# Heavy- and light-chain replacements in an antibody Fv against sulfite reductase

The target was sulfite reductase from Desulfobacter sp.

Target sequence: MPEVEFGGESFTVDEDGFIDSYDNWSDNWVNHVKGVEGIEELTDEHRLVIKILQEYYEKNGIAPMVRVLCKVTGFKLKHIYELFPSGPGKGACKMAGLPKPTGCV

Starting antibody, with each chain numbered sequentially from its first residue: VH: EVQLVESGGGLVKPGGSLKLSCAASGFTFSGYGMSWVRQTPEKRLELVAHIKRGDGSTYYPDTVKGRFTISRDNAKNTLYLQMSSLKSEDTAMYYCTRNRMFAGGMNYWGQGTTLTVSS VL: DIVMTQSHKFMSTSVGDRVSITCKASQDINWSLAWYQQRPGQSPKLLIYSASLRYTGVPDRFTGSGSGTDFTFTISSVQAEDLAVYYCQQKYGNTWTFGGGTKLEIK

Predicted structure:
């Protein structure tokens, strides 16, 4: 499996760039994905999306459906794409350290 | 309900050894990183060991490295701390803690078990 | 190791007051900062993680702010049950260190 290095930390990732284990998640991981996504500044809105994704996954063992994410954050899907150019799955879930989502998330 | 119950504390002479255990319940034990944190009589908190869920990597501060070993038995839902070459400065309340899945903090703490190292 | 400094060991306040507790890291730790509350006779309890994110069930009066090296924990309207020691903790590296604690006293 590929390795990514950022901020002196090494991360094992799958072929789509998702972290292989969520307990390796860190601020360096967030900043690595920030760079890949081309995000200039991480805002409180970015961190709210990450928080909701992580908390939902901790409770349920799966990522929330996009409709649920939008409802809980109060953000429209368009705004989530503005925050995460690759979208809620390949952008937000990846940054949050969730496993690669299956199906429509 | 998440529960963490420490055991194995006691009175030990300097140079001695002791093994602490933490029985975990109410969650999927293998899904979480676990730690031991001690609180000294001066109320200072110190991480003494951390073990990841994934590759089982362990981490120790220099103050205990080489003397303490954290381990886990996922089949028994039990976390361990083997301590050797104990010193008087190791006297503390020892807490078993569960990290958040995403390593953002220690969201559950046991009630602790006391180690006293004294002549 | 990363040294976490809480400059005030004690702070005295009254119910209803706003109080802020500071924590300084010896190096840039981004947002890798947690705040814990330890009430008398109890184990520590996580309040804030990632510098500003409230853990589940934590009242809105508890907020965290800052990044890099300078961090602040604020109680917007102190309640009697907020009598406790408050600890910051960095989680930037592999060995995580705590501040020395700030004891909040209610007069």
């Amino acid at each position: 499996m590929p390795e990514v290095e950022f901020g002196g930390e090494s991360f094992t990732v799958d072929e789509d760039g998702f972290i292989d284990s969520y307990d390796n998640w860190s601020d360096n991981w967030v900043n690595h994905v920030k760079g890949v996504e081309g995000i200039e500044e991480l805002t409180d809105e970015h961190r709210l999306v990450i928080k909701i994704l992580q908390e939902y996954y901790e409770k349920n063992g799966i990522a929330p459906m996009v409709r649920v994410l939008c409802k809980v954050t109060g953000f429209k899907l368009k705004h989530i794409y503005e925050l995460f150019p690759s979208g809620p799955g390949k952008g937000a879930c990846k940054m949050a350290g969730l496993p690669k989502p299956t199906g429509c998330v | 309900e998440v529960q963490l119950v420490e055991s194995g504390g006691g009175l030990v002479k300097p140079g001695g050894s002791l093994k602490l255990s933490c029985a975990a319940s109410g969650f999927t034990f293998s899904g979480y990183g676990m730690s031991w944190v001690r609180q000294t009589p001066e109320k200072r908190l110190e991480l003494v060991a951390h073990i990841k869920r994934g590759d089982g990597s362990t981490y120790y501060p220099d103050t205990v490295k080489g003397r303490f070993t954290i381990s886990r038995d996922n089949a028994k839902n039990t976390l361990y701390l083997q301590m050797s070459s104990l010193k008087s400065e190791d006297t503390a309340m020892y807490y078993c803690t569960r990290n958040r899945m995403f390593a953002g903090g220690m969201n559950y703490w046991g009630q602790g078990t006391t180690l006293t190292v004294s002549s | 190791d990363i040294v976490m400094t809480q400059s005030h060991k004690f702070m005295s306040t009254s119910v209803g007051d706003r109080v802020s507790i500071t924590c300084k890291a010896s190096q840039d730790i981004n947002w890798s900062l947690a705040w814990y509350q330890q009430r008398p006779g109890q184990s520590p309890k996580l309040l804030i993680y990632s510098a500003s994110l409230r853990y589940t069930g934590v009242p809105d009066r508890f907020t965290g702010s800052g990044s890099g090296t300078d961090f602040t924990f604020t109680i917007s309207s102190v309640q009697a049950e907020d009598l406790a020691v408050y600890y910051c903790q960095q989680k930037y590296g592999n060995t995580w260190t705590f501040g020395g604690g700030t004891k909040l006293e209610i007069k």

Structures and binding effects alike were computed, the effects by scoring modelled interfaces, and nothing was measured.

## 1. CDR-H3 and the light-chain CDRs

The first design combined heavy-chain p.Arg100Tyr with light-chain p.Ser32Ile + p.Ser52Phe + p.Tyr92Thr. In the starting antibody, the first baseline, heavy-chain Arg100 formed a salt bridge with target Glu58. Light-chain Ser32 hydrogen-bonded to target Asp27 through both backbone and side chain, while Ser52 and Tyr92 made only marginal contacts.

The combination was predicted to be strongly deleterious, and the baseline stayed. Tyr100 kept a hydrogen bond to Glu58 but not the salt bridge; Ile32 packed against target Trp25 and Asp27, and the modelled pose shifted. One likely factor is that isoleucine's side chain cannot hydrogen-bond to the acidic Asp27.

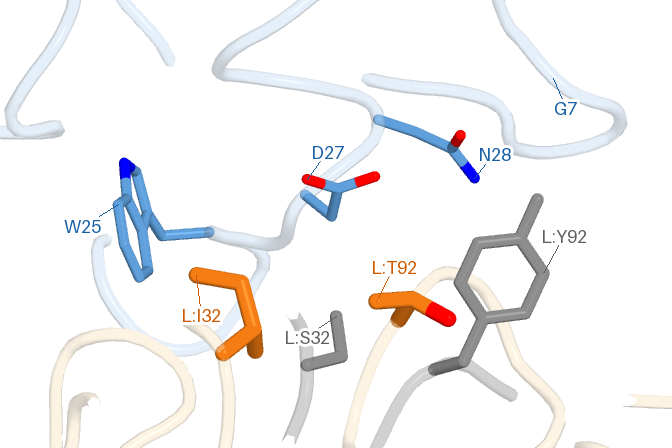
Light-chain p.Ser32Ile and p.Tyr92Thr near target Gly7, Trp25, Asp27 and Asn28, with old side chains gray, new ones orange and target residues blue. These views use one predicted model apiece and draw its polar contacts as dashes; the description keeps to bonds found in a majority of the models.

## 2. CDR-H2, CDR-H3 and CDR-L2

Heavy-chain p.Arg53Tyr + p.Arg100Tyr + p.Phe102Val was joined by light-chain p.Arg54Tyr. Heavy-chain Arg53 hydrogen-bonded to target Ser21, Tyr22 and Asp23. Phe102 was buried among target Tyr22, Trp25, Gln54, Tyr57, Glu58, Ala96, Gly97 and Leu98. Light-chain Arg54 lay at the edge, near target Lys51.

Predicted affinity was lower than the baseline's, so the starting antibody was retained. Tyr53 kept only its contacts with Asp23, Tyr100 hydrogen-bonded to target Glu55 instead of Glu58, and Val102 reached just Tyr22, Asp23 and Trp25. Valine is smaller than phenylalanine and probably filled less of the space, although the four replacements were not separated.

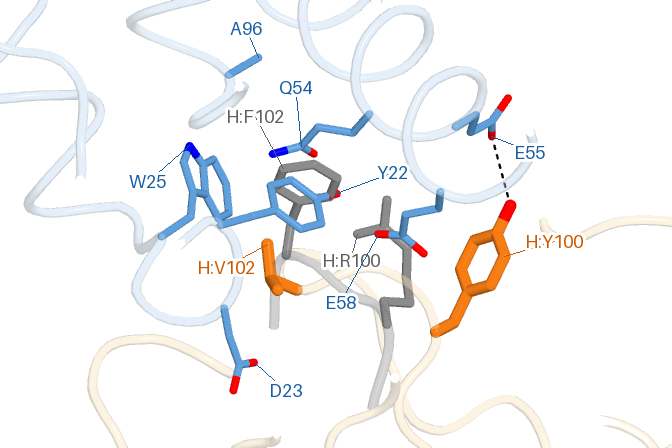
Heavy-chain p.Arg100Tyr and p.Phe102Val near target Tyr22, Asp23, Trp25, Gln54, Glu55, Glu58 and Ala96.

## 3. CDR-H3 and the light-chain framework

Here heavy-chain p.Phe102Val was paired with light-chain p.Tyr49Met. Phe102 held the broad set of target contacts described above, and framework residue Tyr49 hydrogen-bonded to target Glu55.

This pair was predicted to be far more harmful than neutral, leaving the baseline in place. The modelled complex was too uncertain to read contacts from. Loss of the large aromatic side chain at position 102 may have contributed, but the pair does not isolate it.

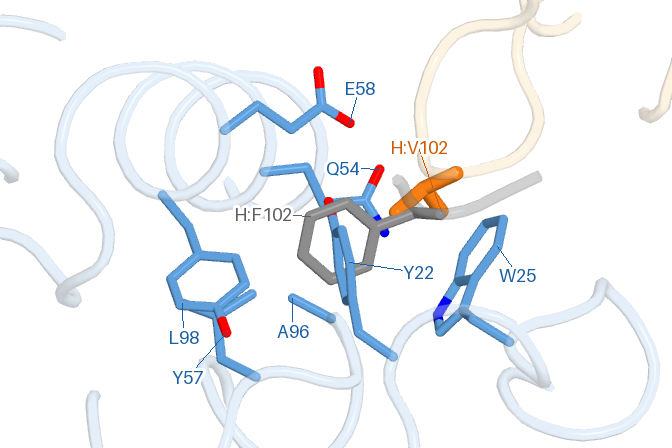
Heavy-chain p.Phe102Val near target Tyr22, Trp25, Gln54, Tyr57, Glu58, Ala96 and Leu98.

## 4. CDR-H3 position 101

Heavy-chain p.Met101Phe was tested alone. Met101 packed against target Tyr22, Tyr57 and Glu58, and its backbone hydrogen-bonded to Glu58.

Much lower affinity was predicted, and the starting antibody remained the baseline. Phe101 touched the same three target residues, but its backbone hydrogen bond was gone, as was the neighboring Arg100 salt bridge with Glu58. The rigid aromatic ring probably suited this spot less well than methionine's flexible chain.

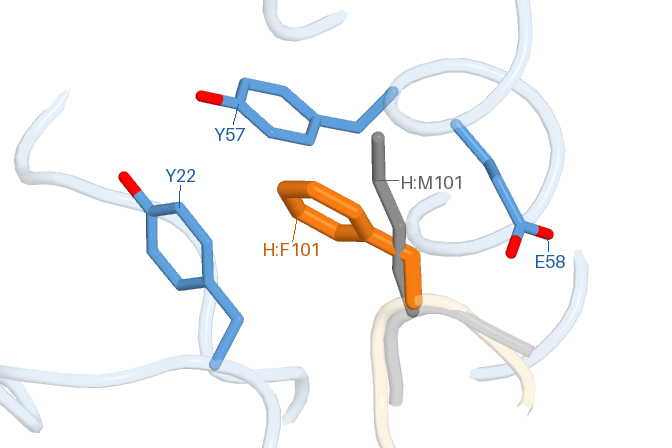
Heavy-chain p.Met101Phe near target Tyr22, Tyr57 and Glu58.

## 5. Light-chain positions 49 and 92

The next design carried light-chain p.Tyr49Gly + p.Tyr92Trp. Tyr49 hydrogen-bonded to target Glu55; Tyr92, in CDR-L3, only grazed target Gly7 and Asn28.

The double replacement was predicted to be severely deleterious, and it was not carried forward. With no dependable model of the altered interface, contacts offered no explanation, and neither replacement could be singled out.

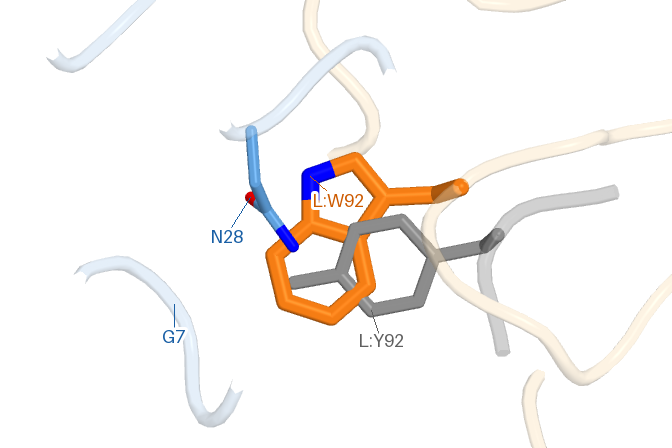
Light-chain p.Tyr92Trp near target Gly7 and Asn28.

## 6. Light-chain positions 30 and 49

Light-chain p.Asn30Leu + p.Tyr49Leu changed a CDR-L1 residue that packed against target Asp27 and the framework tyrosine that hydrogen-bonded to target Glu55.

The effect was predicted to be neutral, so the baseline did not change. Leu30 still packed against Asp27, whereas Leu49 had no lasting target contact. Heavy-chain Arg98 took over the salt bridge with target Glu58 from Arg100. That exchange preserved a positive charge beside the acid, which may help explain why the pair was tolerated.

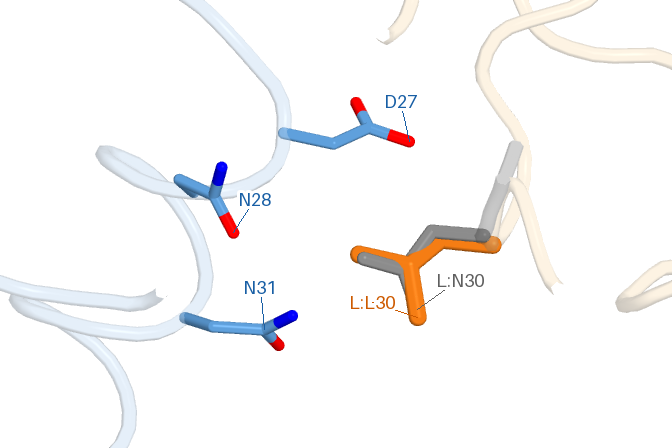
Light-chain p.Asn30Leu near target Asp27, Asn28 and Asn31.

## 7. CDR-H2, CDR-H3 and CDR-L1

Four replacements came together: heavy-chain p.Arg53Lys + p.Arg100His + p.Met101Leu and light-chain p.Ser32Trp. The original residues engaged, in turn, target Ser21, Tyr22 and Asp23; Glu58; Tyr22, Tyr57 and Glu58; and Asp27.

A large drop in affinity was predicted, and the starting antibody was kept as the baseline. The model did not settle on a trustworthy interface, so the loss could be neither explained by contacts nor assigned to one replacement.

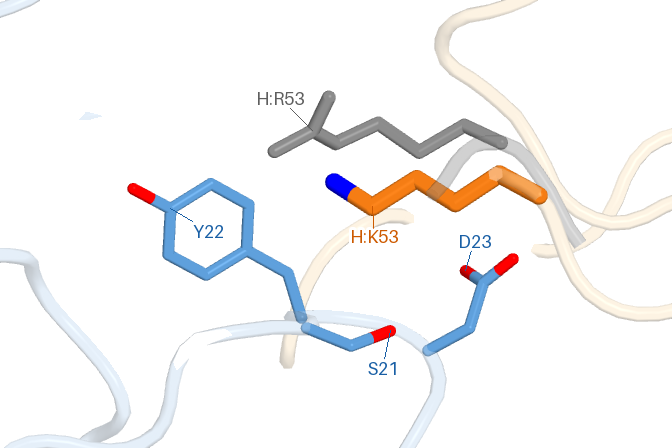
Heavy-chain p.Arg53Lys near target Ser21, Tyr22 and Asp23.

## 8. Light-chain positions 30 and 56

Light-chain p.Asn30Arg + p.Thr56Tyr altered the CDR-L1 asparagine packed against target Asp27 and a CDR-L2 threonine without a steady target contact.

The design was predicted to be harmful, and the baseline was retained. Arg30 gained the salt bridge with Asp27 that its charge would suggest, while Tyr56 found no steady partner. The contacts therefore do not explain the loss: an added salt bridge did not guarantee a better prediction.

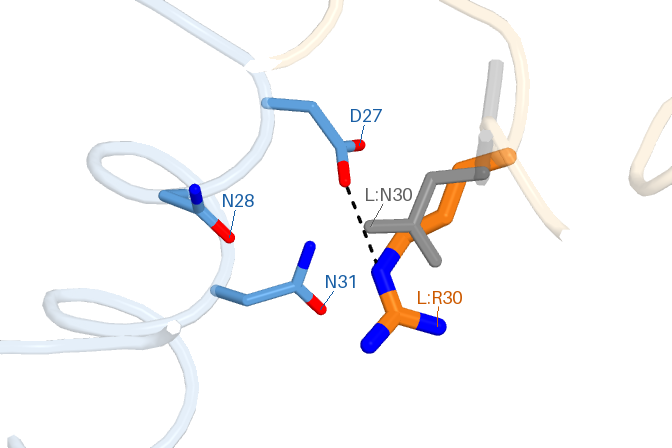
Light-chain p.Asn30Arg near target Asp27, Asn28 and Asn31.

## 9. Heavy-chain position 102 and light-chain position 32

Heavy-chain p.Phe102Val + light-chain p.Ser32Leu altered the aromatic residue buried against the target and the serine hydrogen-bonded to target Asp27.

Predicted affinity was far lower, and the baseline stood. No reliable contacts could be assigned. Both changes plausibly hurt, one by reducing aromatic bulk and the other by removing a polar side chain near an acid, but their shares are unknown.

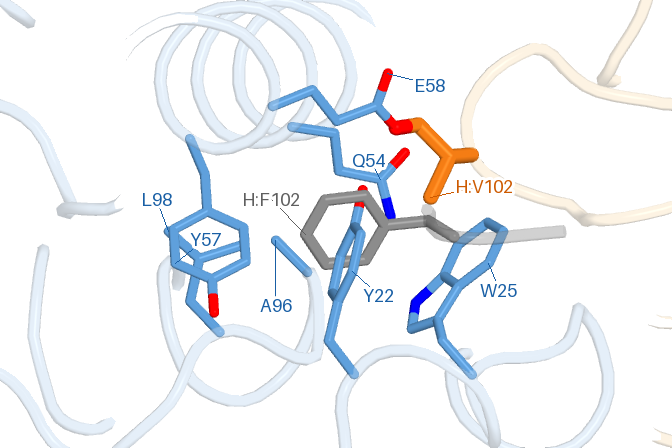
Heavy-chain p.Phe102Val near target Tyr22, Trp25, Gln54, Tyr57, Glu58, Ala96 and Leu98.

## 10. Light-chain positions 50 and 92

Light-chain p.Ser50Thr + p.Tyr92Phe made two conservative changes. The backbone of Ser50, in CDR-L2, hydrogen-bonded to target Arg47, and Tyr92 had only slight contact with target Gly7 and Asn28.

The pair was predicted to be deleterious, so the starting antibody remained the baseline. Thr50 preserved the backbone hydrogen bond, and Phe92 still brushed Asn28. Heavy-chain Arg98 again replaced Arg100 at target Glu58. These contacts do not clearly account for the loss.

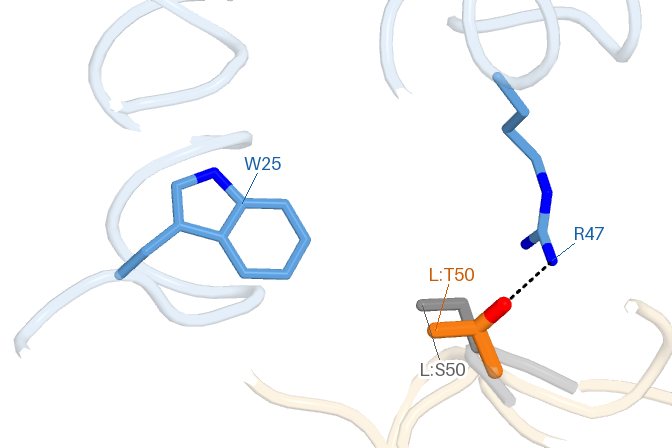
Light-chain p.Ser50Thr near target Trp25 and Arg47.

## 11. CDR-H2 position 54 and CDR-L2 position 53

Heavy-chain p.Gly54Ser + light-chain p.Leu53Phe came next. Gly54 made slight contact with target Asp23, and Leu53 packed against target Lys51.

This design was predicted to be beneficial and became the new baseline. Ser54 hydrogen-bonded to Asp23 through both backbone and side chain, while Phe53 packed against target Arg47 as well as Lys51. A polar group facing the acid and a larger surface over the basic side chains may both have helped; the pair does not separate them.

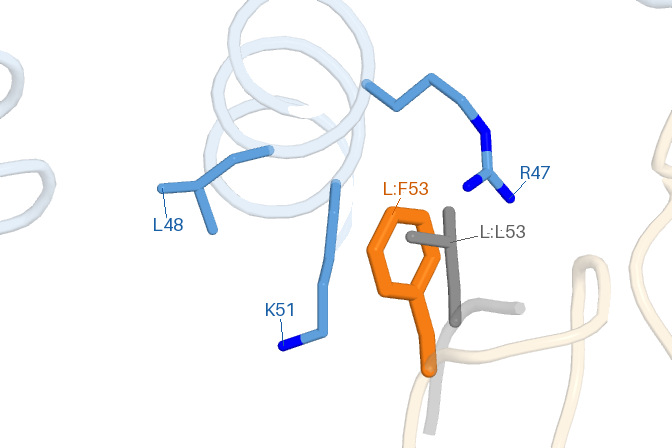
Light-chain p.Leu53Phe near target Arg47, Leu48 and Lys51.

## 12. CDR-H2, CDR-H3, CDR-L2 and CDR-L3

On the new baseline, heavy-chain p.Lys52Tyr + p.Ala103Tyr was combined with light-chain p.Phe53Trp + p.Tyr92Ala. Lys52 hydrogen-bonded to target Asn24, Phe53 packed against target Arg47 and Lys51, and Ala103 and Tyr92 barely met the target.

The combination was predicted to be strongly harmful, leaving design 11 as the baseline. Its interface could not be modelled reliably, so the contacts do not show which replacement was responsible.

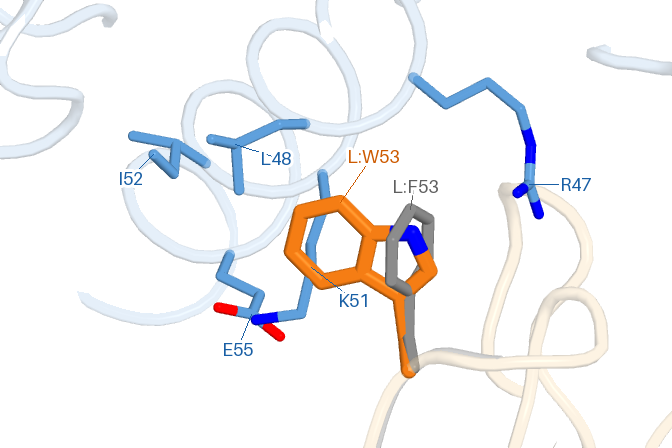
Light-chain p.Phe53Trp, laid onto the earlier design's pose, near target Arg47, Leu48, Lys51, Ile52 and Glu55.

## 13. CDR-L3 position 93

Light-chain p.Gly93Leu was a single replacement at a position with no steady target contact.

Predicted affinity was higher, and the design became the baseline. Leu93 packed against target Glu9. Because glycine has no side chain, the likely benefit was simply the added contact surface, and here the effect belongs to this one replacement.

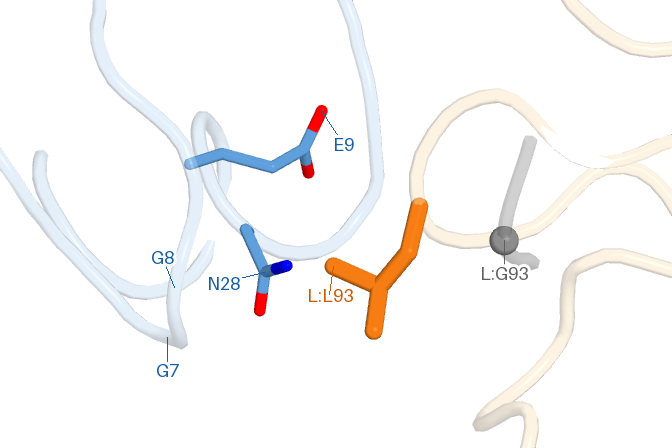
Light-chain p.Gly93Leu near target Gly7, Gly8, Glu9 and Asn28.

## 14. Heavy-chain position 103 and light-chain position 30

Heavy-chain p.Ala103Thr + light-chain p.Asn30Gly altered a CDR-H3 alanine lightly touching target Tyr22 and Trp25, and the asparagine packed against target Asp27.

The result was predicted to be harmless but no improvement, so design 13 remained the baseline. Thr103 packed against target Asp23 and its side chain hydrogen-bonded to the backbone of Trp25; Gly30 retained little contact with Asp27. The gain and loss may have balanced.

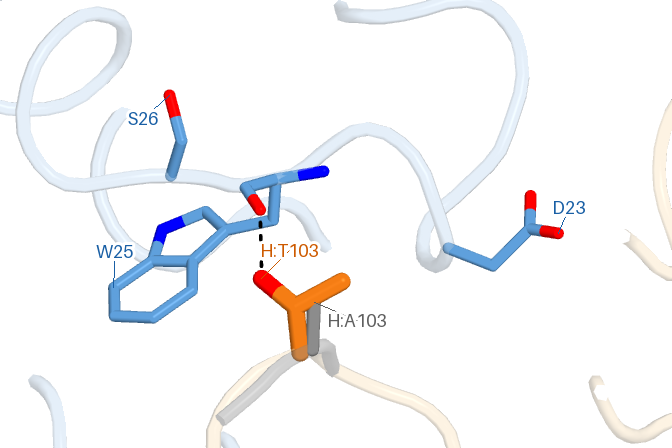
Heavy-chain p.Ala103Thr near target Asp23, Trp25 and Ser26.

## 15. CDR-H3 and CDR-L2

This design joined heavy-chain p.Arg100Gln + p.Ala103Thr + p.Gly105Ala with light-chain p.Ser52Asp. Arg100 formed a salt bridge with target Glu58, Ala103 touched the target lightly, Gly105 had no steady contact, and Ser52 hydrogen-bonded to target Arg47.

The set was predicted to be helpful and became the baseline. Asp52 formed a salt bridge with Arg47, while heavy-chain Arg98 formed one with Glu58 as Gln100 largely withdrew. Thr103 made only slight contacts, and Ala105 none that lasted. Opposite charges at Asp52 and Arg47 offer a plausible reason, though the contributions were not isolated.

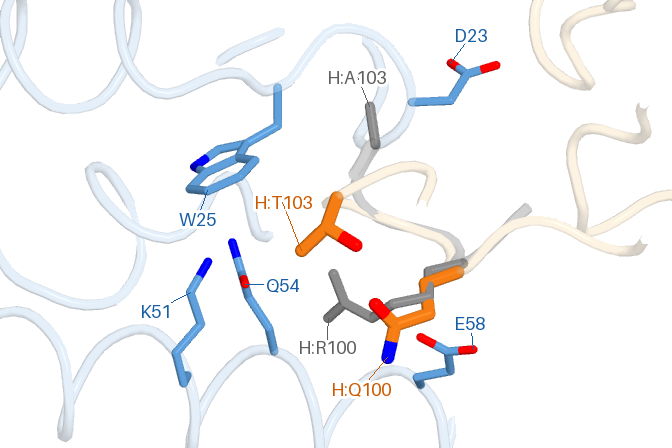
Heavy-chain p.Arg100Gln and p.Ala103Thr near target Asp23, Trp25, Lys51, Gln54 and Glu58.

## 16. Heavy-chain position 102 and light-chain position 93

Heavy-chain p.Phe102Trp + light-chain p.Leu93Thr changed the buried CDR-H3 aromatic and the leucine packed against target Glu9.

The pair was predicted to be profoundly deleterious, and design 15 stayed the baseline. Trp102 kept much of the packing and its side chain hydrogen-bonded to the backbones of target Ala96 and Gly97, but Thr93 lost steady contact. The heavy-chain Arg98 salt bridge with Glu58 also disappeared. Tryptophan's greater size may have disturbed the surroundings, although the pair leaves this unproven.

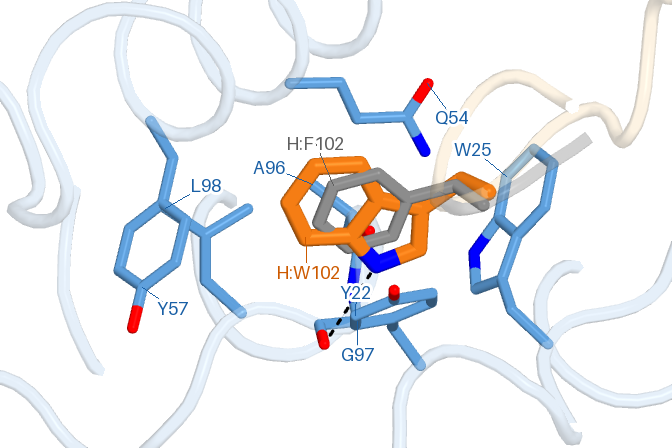
Heavy-chain p.Phe102Trp near target Tyr22, Trp25, Gln54, Tyr57, Ala96, Gly97 and Leu98.

## Overall best design

Design 15 was the overall best, with a predicted affinity far higher than that of the starting antibody. It combined the replacements from designs 11, 13 and 15.

Final sequence: VH: EVQLVESGGGLVKPGGSLKLSCAASGFTFSGYGMSWVRQTPEKRLELVAHIKRSDGSTYYPDTVKGRFTISRDNAKNTLYLQMSSLKSEDTAMYYCTRNQMFTGAMNYWGQGTTLTVSS VL: DIVMTQSHKFMSTSVGDRVSITCKASQDINWSLAWYQQRPGQSPKLLIYSADFRYTGVPDRFTGSGSGTDFTFTISSVQAEDLAVYYCQQKYLNTWTFGGGTKLEIK

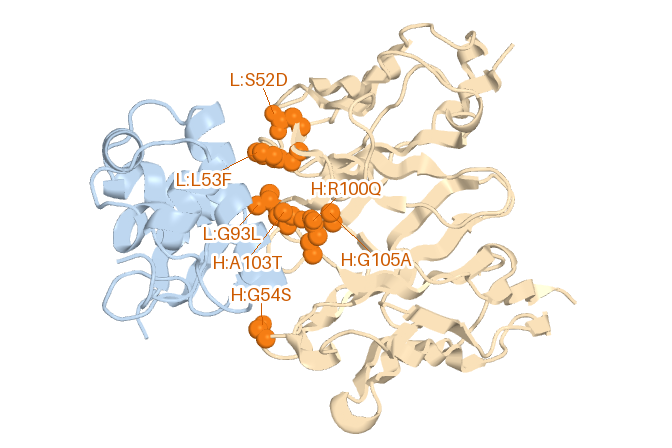
The whole final complex, with the target pale blue, the binder pale orange and the side chains that differ from the start shown as orange spheres.

## What this target wants from a binder

The predictions favored an aromatic, well-packed center flanked by matched charges. Heavy-chain Phe102 filled the center, touching target residues from Tyr22 to Leu98. Valine appeared there in three losing combinations and tryptophan in one, so phenylalanine is the safest choice, though no replacement was tested alone. At heavy-chain position 101, methionine was clearly preferred to phenylalanine in a single-replacement test.

Target Glu58 favored a positively charged partner. Either heavy-chain Arg98 or Arg100 could fill that role, and glutamine at position 100 was accepted in a design where Arg98 did so. Around target Asp23, the best design used heavy-chain Lys52, Arg53 and Ser54, a basic and polar group worth keeping.

On the light chain, Asp52 and Phe53 suited the basic target residues Arg47 and Lys51, although both arrived alongside other replacements. Leu93 added packing against target Glu9 and was helpful by itself. Ser32 matched target Asp27 with a small polar side chain; isoleucine, leucine and tryptophan there occurred only in losing combinations. Position 30 was more forgiving, with leucine and glycine both found in neutral pairs, yet arginine's extra salt bridge came with a worse prediction. At position 49, leucine was tolerated in a neutral pair, while glycine and methionine appeared only in strongly losing ones.

The predictions therefore favor preserving the Phe102 center, matching charge at the edges and filling empty spots with modest side chains. They advise against shrinking or enlarging the central aromatic, placing bulky hydrophobic groups at light-chain position 32, or counting a new salt bridge as a gain in itself.